Researcher: The target is a macro domain-containing protein from Thermus.

Target sequence: MRIAKGNFMASSSGLVLATGNGMVRKDGHLTMGAGAAKALAQAYPHLPRAFGRMAQSKPRMSGGWHLYGVLTLQVAPGLHAGLFQTKGDWRDRADLGIIRYSATTLAQYLERNPQEVHLAFPGVGLGGLEEEEVLEVLEPILGGLPVVLYKL

Starting binder: MLTPEEIEKLANEYLEEVLEVYDFYSKRYSQKKAIKLAFSYAQTIMQADVNNPELEKLTRKKFLEKVKKRQ

Predicted structure:
Amino acid sequence: MRIAKGNFMASSSGLVLATGNGMVRKDGHLTMGAGAAKALAQAYPHLPRAFGRMAQSKPRMSGGWHLYGVLTLQVAPGLHAGLFQTKGDWRDRADLGIIRYSATTLAQYLERNPQEVHLAFPGVGLGGLEEEEVLEVLEPILGGLPVVLYKL
Amino acid sequence: MLTPEEIEKLANEYLEEVLEVYDFYSKRYSQKKAIKLAFSYAQTIMQADVNNPELEKLTRKKFLEKVKKRQ
């Protein structure tokens, strides 16, 4: 795992991950209305519907959101796009427990699907967490894996 | 656990969605690549929803038939 400056979506191969929430709308679309998630939805308009379907197959929590960890879909030859979950409700702050779960899900995914991951730095900025708090959670799980965290 | 009638109905519903995704990719890639990307999408959502091999097989068959007719 390493940190870089730049756009997490700049890669033409591997897996690009925006941060995501667990809220599925009444129309079945996963909420992808802001930030990195919105950028993915604008590039690939079928993602909110696909990710809503996949999230709904995952455990529903008492707050009315789904816990999925990581969702992925192939979006171009050699390129996957996805979400790394940082929160339940889109109005919430990021949650370190959810980030730990998502990091574990990502590590399991990479065992079966070796590829470089370009991940928008989870939980900082609007998420309200400090970079150091997030890194303390991520390092034990992702430290030896081909994950690049992107800061602007 | 799905009846043949339920599989047929679901396959037709998935077919509509998959053709929309195919149309997105067909504007950007060759027909062969667009088919592959659209059906990769279809497998992912069907496995998330129902995970039924007969549904996947029927949906794939219907999708390929529709794409050939659009040529």
């Amino acid at each position: 795992m390493r940190i870089a400056k730049g756009n997490f979506m700049a890669s033409s191969s591997g897996l690009v991950l925006a941060t995501g929430n667990g809220m599925v709308r009444k129309d079945g679309h996963l909420t992808m209305g802001a930030g990195a998630a919105k950028a993915l939805a604008q590039a690939y308009p079928h993602l909110p519907r696909a990710f809503g379907r996949m999230a709904q197959s995952k455990p529903r929590m008492s707050g009315g959101w789904h816990l999925y960890g990581v969702l992925t879909l192939q979006v171009a030859p050699g390129l996957h796009a996805g979400l790394f979950q940082t929160k339940g409700d889109w109005r919430d702050r990021a949650d370190l427990g959810i980030i730990r779960y998502s990091a574990t899900t990502l590590a399991q995914y990479l065992e079966r699907n070796p590829q470089e991951v370009h991940l928008a730095f989870p939980g900082v900025g609007l998420g309200g967490l400090e970079e150091e708090e997030v890194l303390e959670v991520l390092e034990p799980i992702l430290g030896g894996l081909p994950v690049v965290l992107y800061k602007l | 656990m799905l009846t043949p009638e339920e599989i047929e109905k679901l396959a037709n519903e998935y077919l509509e969605e998959v053709l929309e995704v195919y149309d997105f990719y067909s504007k950007r890639y060759s027909q062969k690549k667009a088919i592959k990307l659209a059906f990769s999408y279809a497998q992912t959502i069907m496995q998330a929803d129902v995970n039924n091999p007969e549904l996947e097989k029927l949906t794939r068959k219907k999708f390929l038939e529709k794409v050939k007719k659009r040529q």

Modeller: All structures and binding outcomes here are computed, not measured.

Researcher: Is the binder improved by E20L/Y29V?

Modeller: It appears not; predicted binding worsens sharply, with no reliable placement on the target. The binder's Glu20, in helix 1, forms a salt bridge with target Arg49, and its loop residue Tyr29 rests on target Pro77. Leucine has no charge and valine has less reach, so either could be responsible.

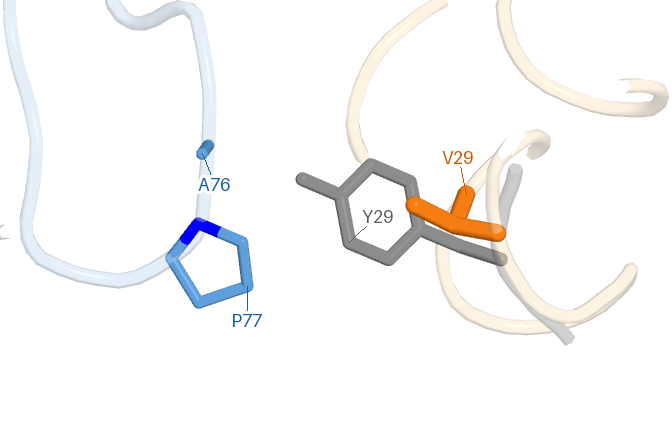
Y29V beside target Ala76 and Pro77, with the old side chain gray, the new one orange and target residues blue. Only one of the repeated predictions is pictured each time, with dashes for its possible hydrogen bonds; the text counts only contacts that most of the models share.

Researcher: Does F24V/I45M/A48G leave affinity intact?

Modeller: No, predicted affinity drops steeply and the pose becomes uncertain. In the starting binder, Phe24 in helix 1 covers target Tyr44, Pro45 and His46. In helix 2, Ile45 meets target Ala50 and Arg53, and Ala48 meets target Met54. The mutations remove a ring and add flexibility, both plausibly costly.

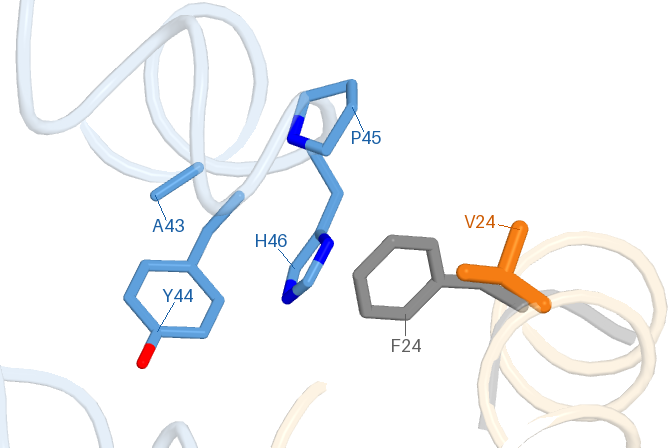
F24V, overlaid on the starting pose, with target Ala43, Tyr44, Pro45 and His46.

Researcher: With Y29F/A48V, would you call the binder stronger or weaker?

Modeller: Stronger, by prediction, so this becomes the current lead. Phe29 keeps the contact with target Pro77 and adds Ala76, while Val48 reaches target Arg53 as well as Met54. Broader nonpolar packing probably helps, though neither mutation can claim the credit alone.

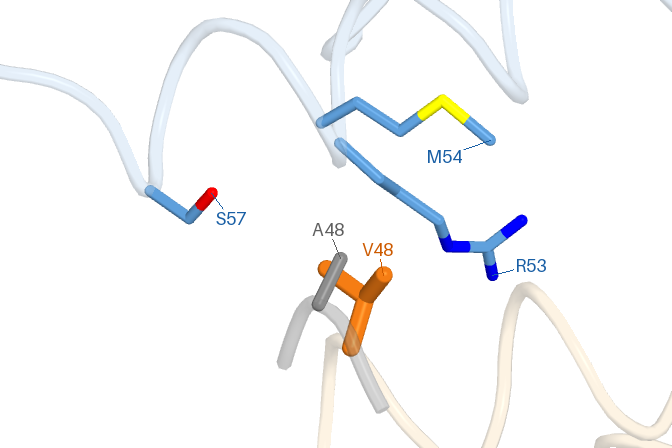
A48V with target Arg53, Met54 and Ser57.

Researcher: Does Y25N/I45V improve on that?

Modeller: It appears not; modelled binding is far worse, with no dependable pose. The binder's Tyr25, in helix 1, lies against target His46 and Val75, hydrogen bonding to His46 and the Val75 backbone. Asparagine is probably too short to do the same, and valine trims the binder's Ile45 too.

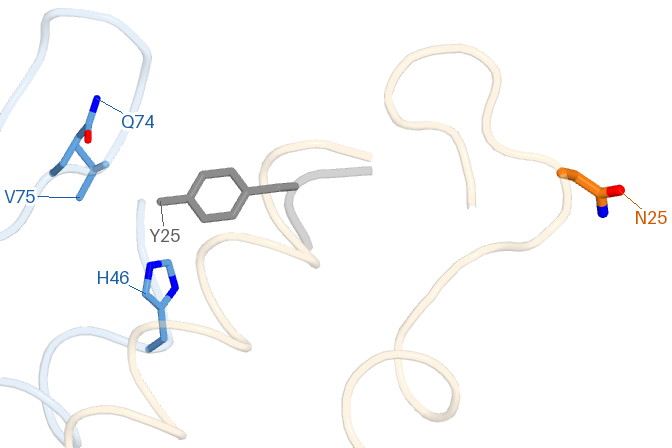
Y25N, overlaid on the lead's pose, with target His46, Gln74 and Val75.

Researcher: Does affinity survive F24H/V48S?

Modeller: No, computed affinity falls heavily, and the binder has no clear placement. Histidine and serine bring polar groups to where Phe24 covers target Tyr44, Pro45 and His46, and Val48 meets target Arg53 and Met54. These patches may prefer nonpolar partners.

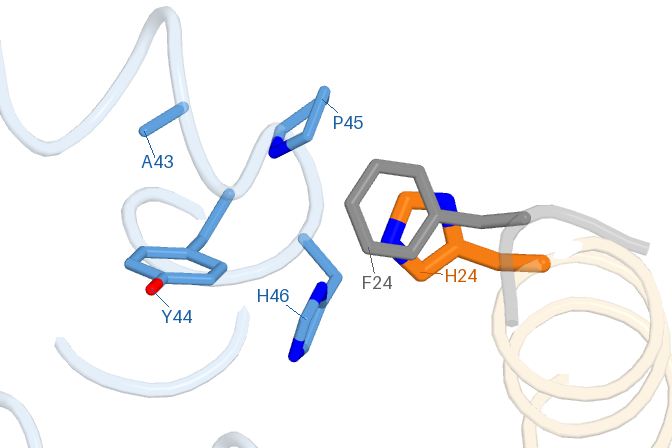
F24H with target Ala43, Tyr44, Pro45 and His46.

Researcher: Would E17I/Y25Q make it stronger or weaker?

Modeller: Much weaker in the prediction, without a trustworthy pose. The binder's Glu17, in helix 1, forms salt bridges with target Arg49 and Arg53, which isoleucine cannot. Glutamine can hydrogen bond, but lacks the ring that Tyr25 sets against target His46.

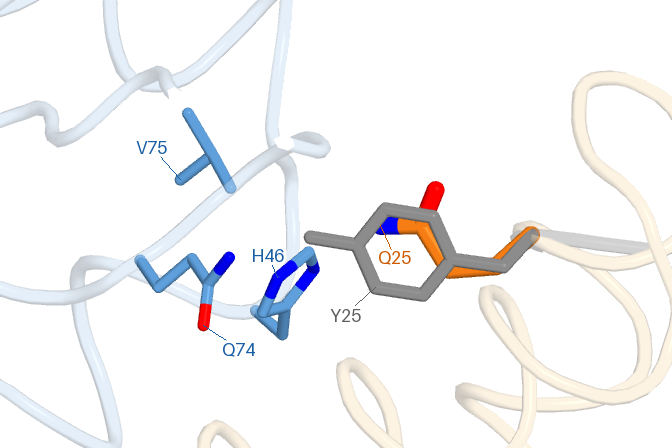
Y25Q, overlaid on the lead's pose, with target His46, Gln74 and Val75.

Researcher: Is the current lead improved by F24Y/Y25M/V48W?

Modeller: It appears not; predicted binding is far poorer and no pose is convincing. Methionine gives up Tyr25's hydrogen bonds to target His46 and Val75, tyrosine adds a hydroxyl to the binder's Phe24, and tryptophan may be too bulky beside target Met54. Their effects cannot be separated.

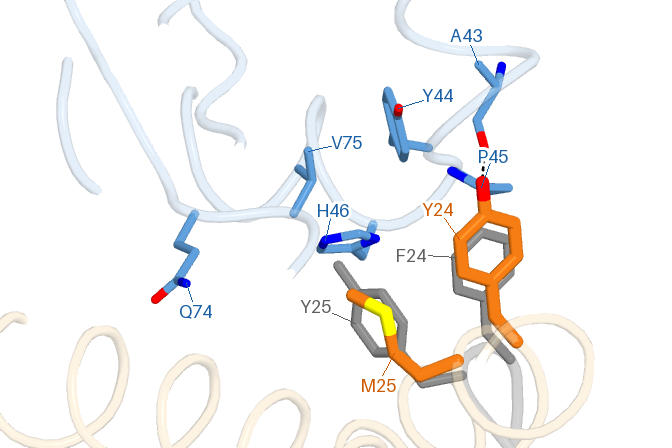
F24Y and Y25M with target Ala43, Tyr44, Pro45, His46, Gln74 and Val75.

Researcher: Does Y14E/D49N preserve affinity?

Modeller: No, predicted affinity drops. In helix 1, Tyr14 only grazes target Arg53, whereas Glu14 forms a salt bridge with it. In helix 2, Asn49 merely rests against that arginine, losing Asp49's salt bridge. The charge pair moves, and the contacts don't explain the decline.

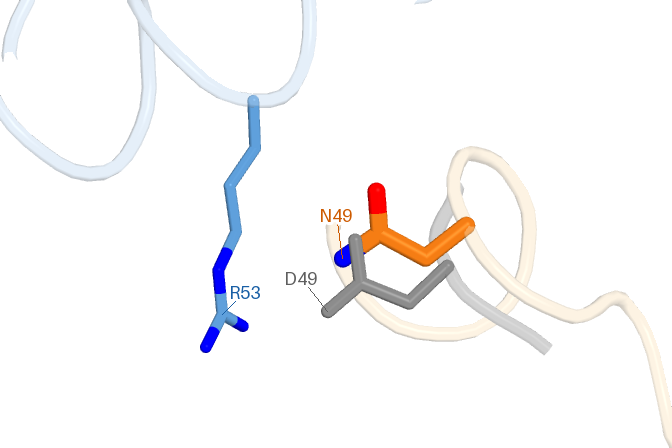
D49N with target Arg53.

Researcher: Is a design with L37M/I45E stronger or weaker?

Modeller: Far weaker, as modelled, and its placement is unresolved. The binder's Leu37, in helix 2, touches target Gln74 and Ala76, and methionine may fit there less snugly. Glutamate replaces Ile45's nonpolar contact with target Ala50 and Arg53, and partly burying a charge could be costly even beside an arginine.

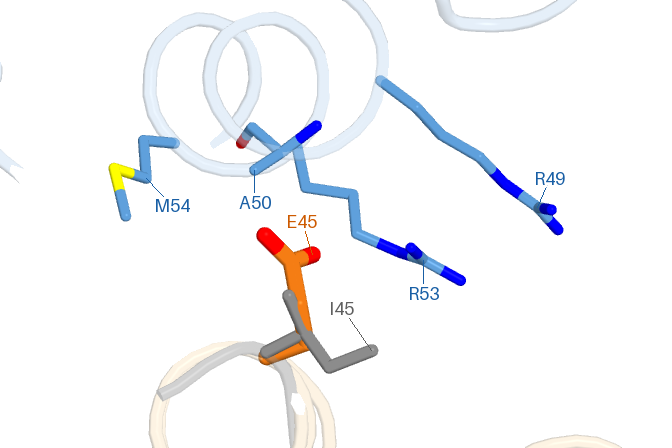
I45E, overlaid on the lead's pose, with target Arg49, Ala50, Arg53 and Met54.

Researcher: Does K33D/D49V/K57N improve the binder?

Modeller: It appears so; predicted binding strengthens, making this the current lead. Asp33, in helix 2, settles against target Pro77, which Lys33 only brushed. Val49 trades the salt bridge with target Arg53 for packing, so that bridge is dispensable here. Valine may suit the arginine's hydrocarbon stem better than asparagine does, but no design isolates it. Binder position 57, in helix 3, makes no lasting contact either way.

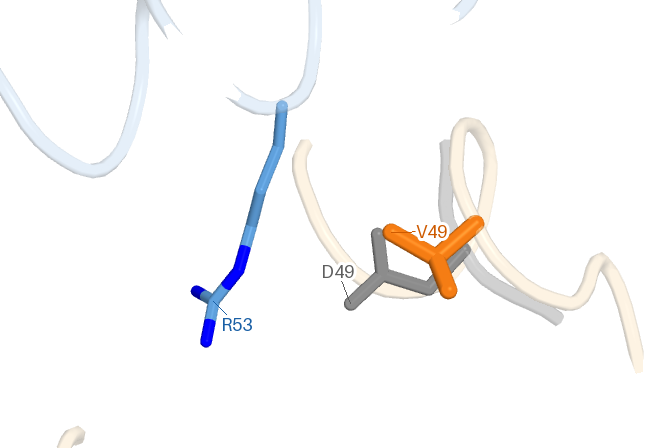
D49V with target Arg53.

Researcher: Does P4K/V18M leave affinity intact?

Modeller: Predicted affinity actually increases, and this becomes the current lead. Neither helix 1 position touches the target steadily, before or after. Elsewhere, the binder's Tyr14 now leans on target Arg53, its Ser40 hydrogen bonds to target Gln74, and its Glu20 regains the starting salt bridge with target Arg49. The helices may sit slightly differently.

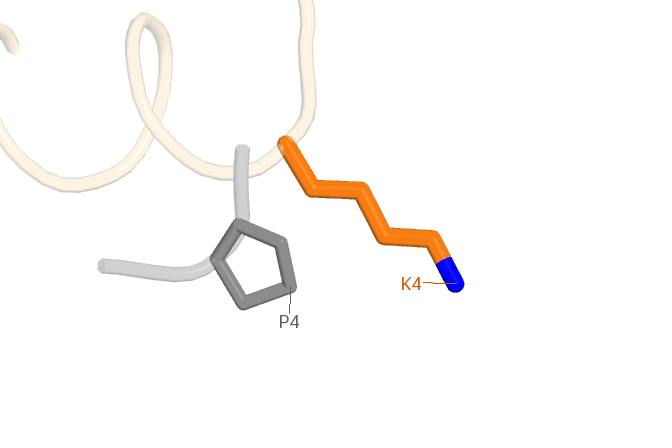
P4K, with no target residue close enough to draw.

Researcher: Stronger or weaker with A38G/M46I?

Modeller: Neither; the prediction is comparable, so the current lead stays. Both positions are in helix 2, with no consistent target contact before or after. A salt bridge appears between binder Glu13 and target Arg53, without evident benefit.

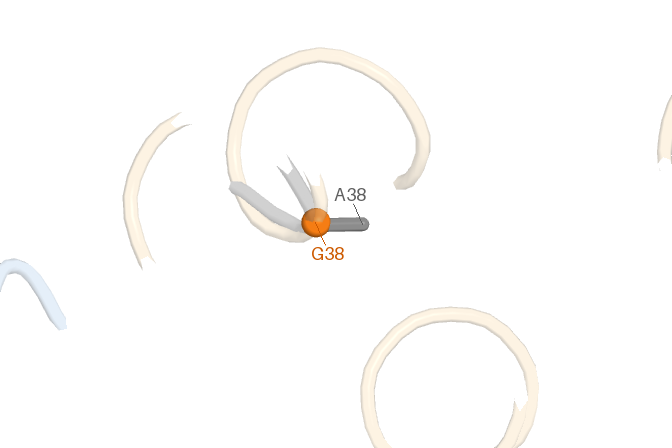
A38G, with no target residue close enough to draw.

Researcher: Is the binder improved by L15A/A38G?

Modeller: It appears not; computed binding worsens greatly. Neither position holds a target contact, yet the binder's Tyr41 loses its hydrogen bond to target Arg49. Since A38G is tolerated alongside M46I, suspicion falls on L15A in helix 1, alone or combined with the glycine. Leucine may brace the binder's fold.

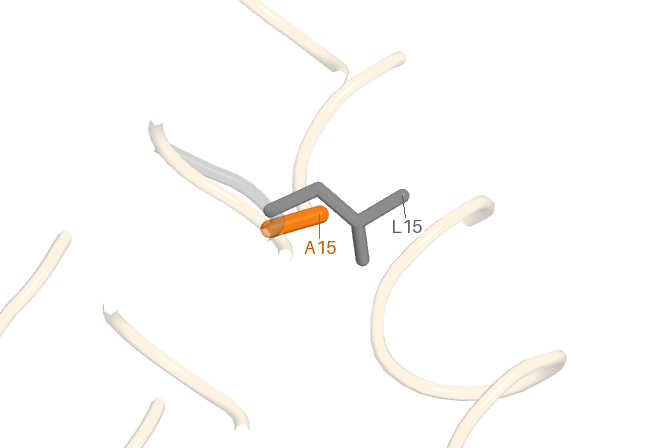
L15A, with no target residue close enough to draw.

Researcher: Does affinity hold with K32E/F39I/I45V?

Modeller: No, predicted affinity drops a long way. Binder positions 32 and 39, in helix 2, make no steady target contact, and Val45 still touches target Ala50 and Arg53. However, binder Tyr41 loses its hydrogen bond to target Arg49, and binder Thr44 loses contact with target Met54. Smaller side chains may unsettle the helix.

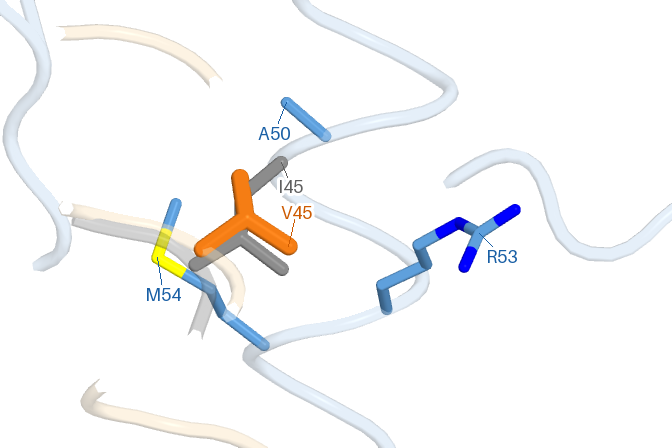
I45V with target Ala50, Arg53 and Met54.

Researcher: Would you call I45V/M46I/R60A stronger or weaker?

Modeller: Much weaker, by prediction. Val45 keeps Ile45's partners, but the hydrogen bond from binder Tyr41 to target Arg49 again disappears. Binder positions 46 and 60, the latter in helix 3, have no stable target contact. Every design with I45V fares badly, suggesting that isoleucine's extra carbon matters, though it never changes alone.

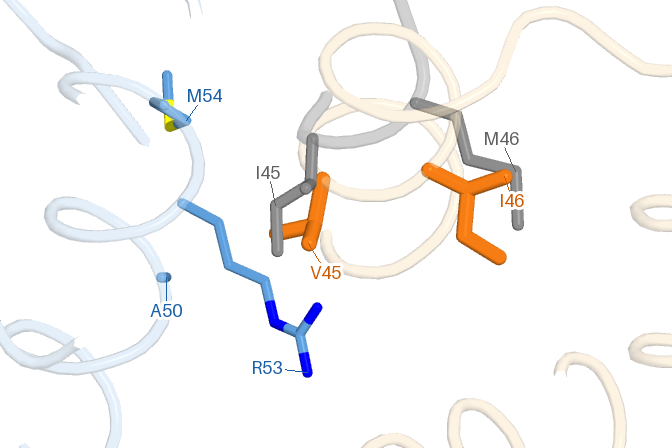
I45V and M46I with target Ala50, Arg53 and Met54.

Researcher: Does Y25N/A38G/R70M improve the current lead?

Modeller: It appears not; predicted binding is far worse, with no credible pose. The binder's Ala38 and its helix 3 residue Arg70 lie outside the interface. Losing Tyr25's ring and hydrogen bonds at target His46 and Val75 is the likeliest cause.

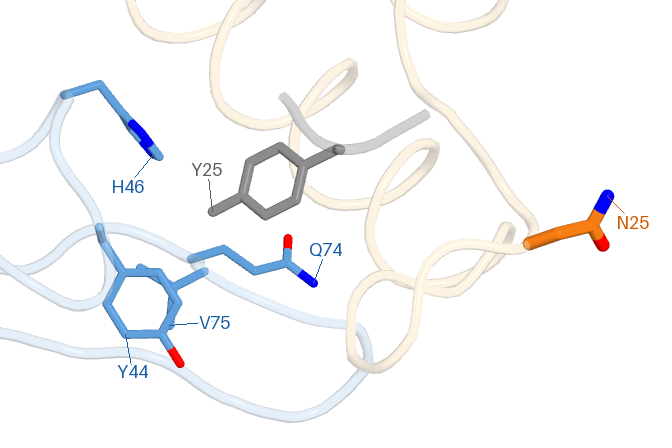
Y25N, overlaid on the lead's pose, with target Tyr44, His46, Gln74 and Val75.

Researcher: Which design is best overall?

Modeller: The one carrying P4K/V18M/Y29F/K33D/A48V/D49V/K57N. It is predicted to bind far better than the start, with a confidently modelled interface.

Its sequence: MLTKEEIEKLANEYLEEMLEVYDFYSKRFSQKDAIKLAFSYAQTIMQVVVNNPELENLTRKKFLEKVKKRQ

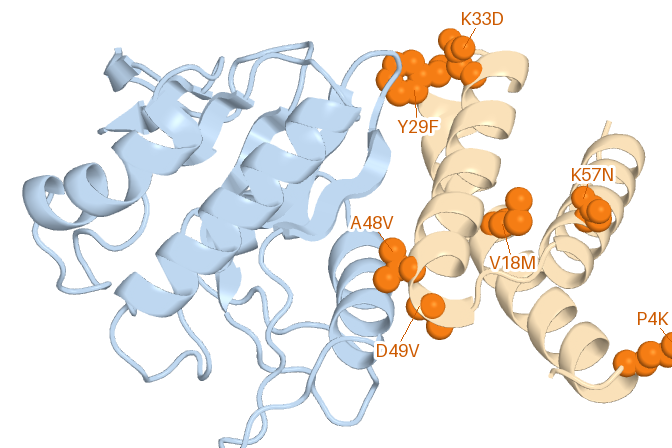
The whole final complex, with the target pale blue, the binder pale orange and side chains that differ from the start as orange spheres.

Researcher: What does this target want from a binder?

Modeller: The predictions favor aromatic rings around target His46, from binder Phe24, Tyr25 and Tyr41, with both tyrosines also hydrogen bonding. They favor Phe29 and Leu37 along the target's Gln74 to Pro77 stretch, and the branched, nonpolar Ile45, Val48 and Val49 across target Ala50, Arg53 and Met54. Binder Glu17 and Glu20 supply negative charge for the target's arginines, though extra salt bridges bring no automatic gain.

Because the mutations come in groups, these preferences are inferences. On the binder, they argue against replacing Phe24, Tyr25 or Ile45, against tiny, polar or very bulky residues at position 48, and against shrinking Leu15, which may support the interface from behind.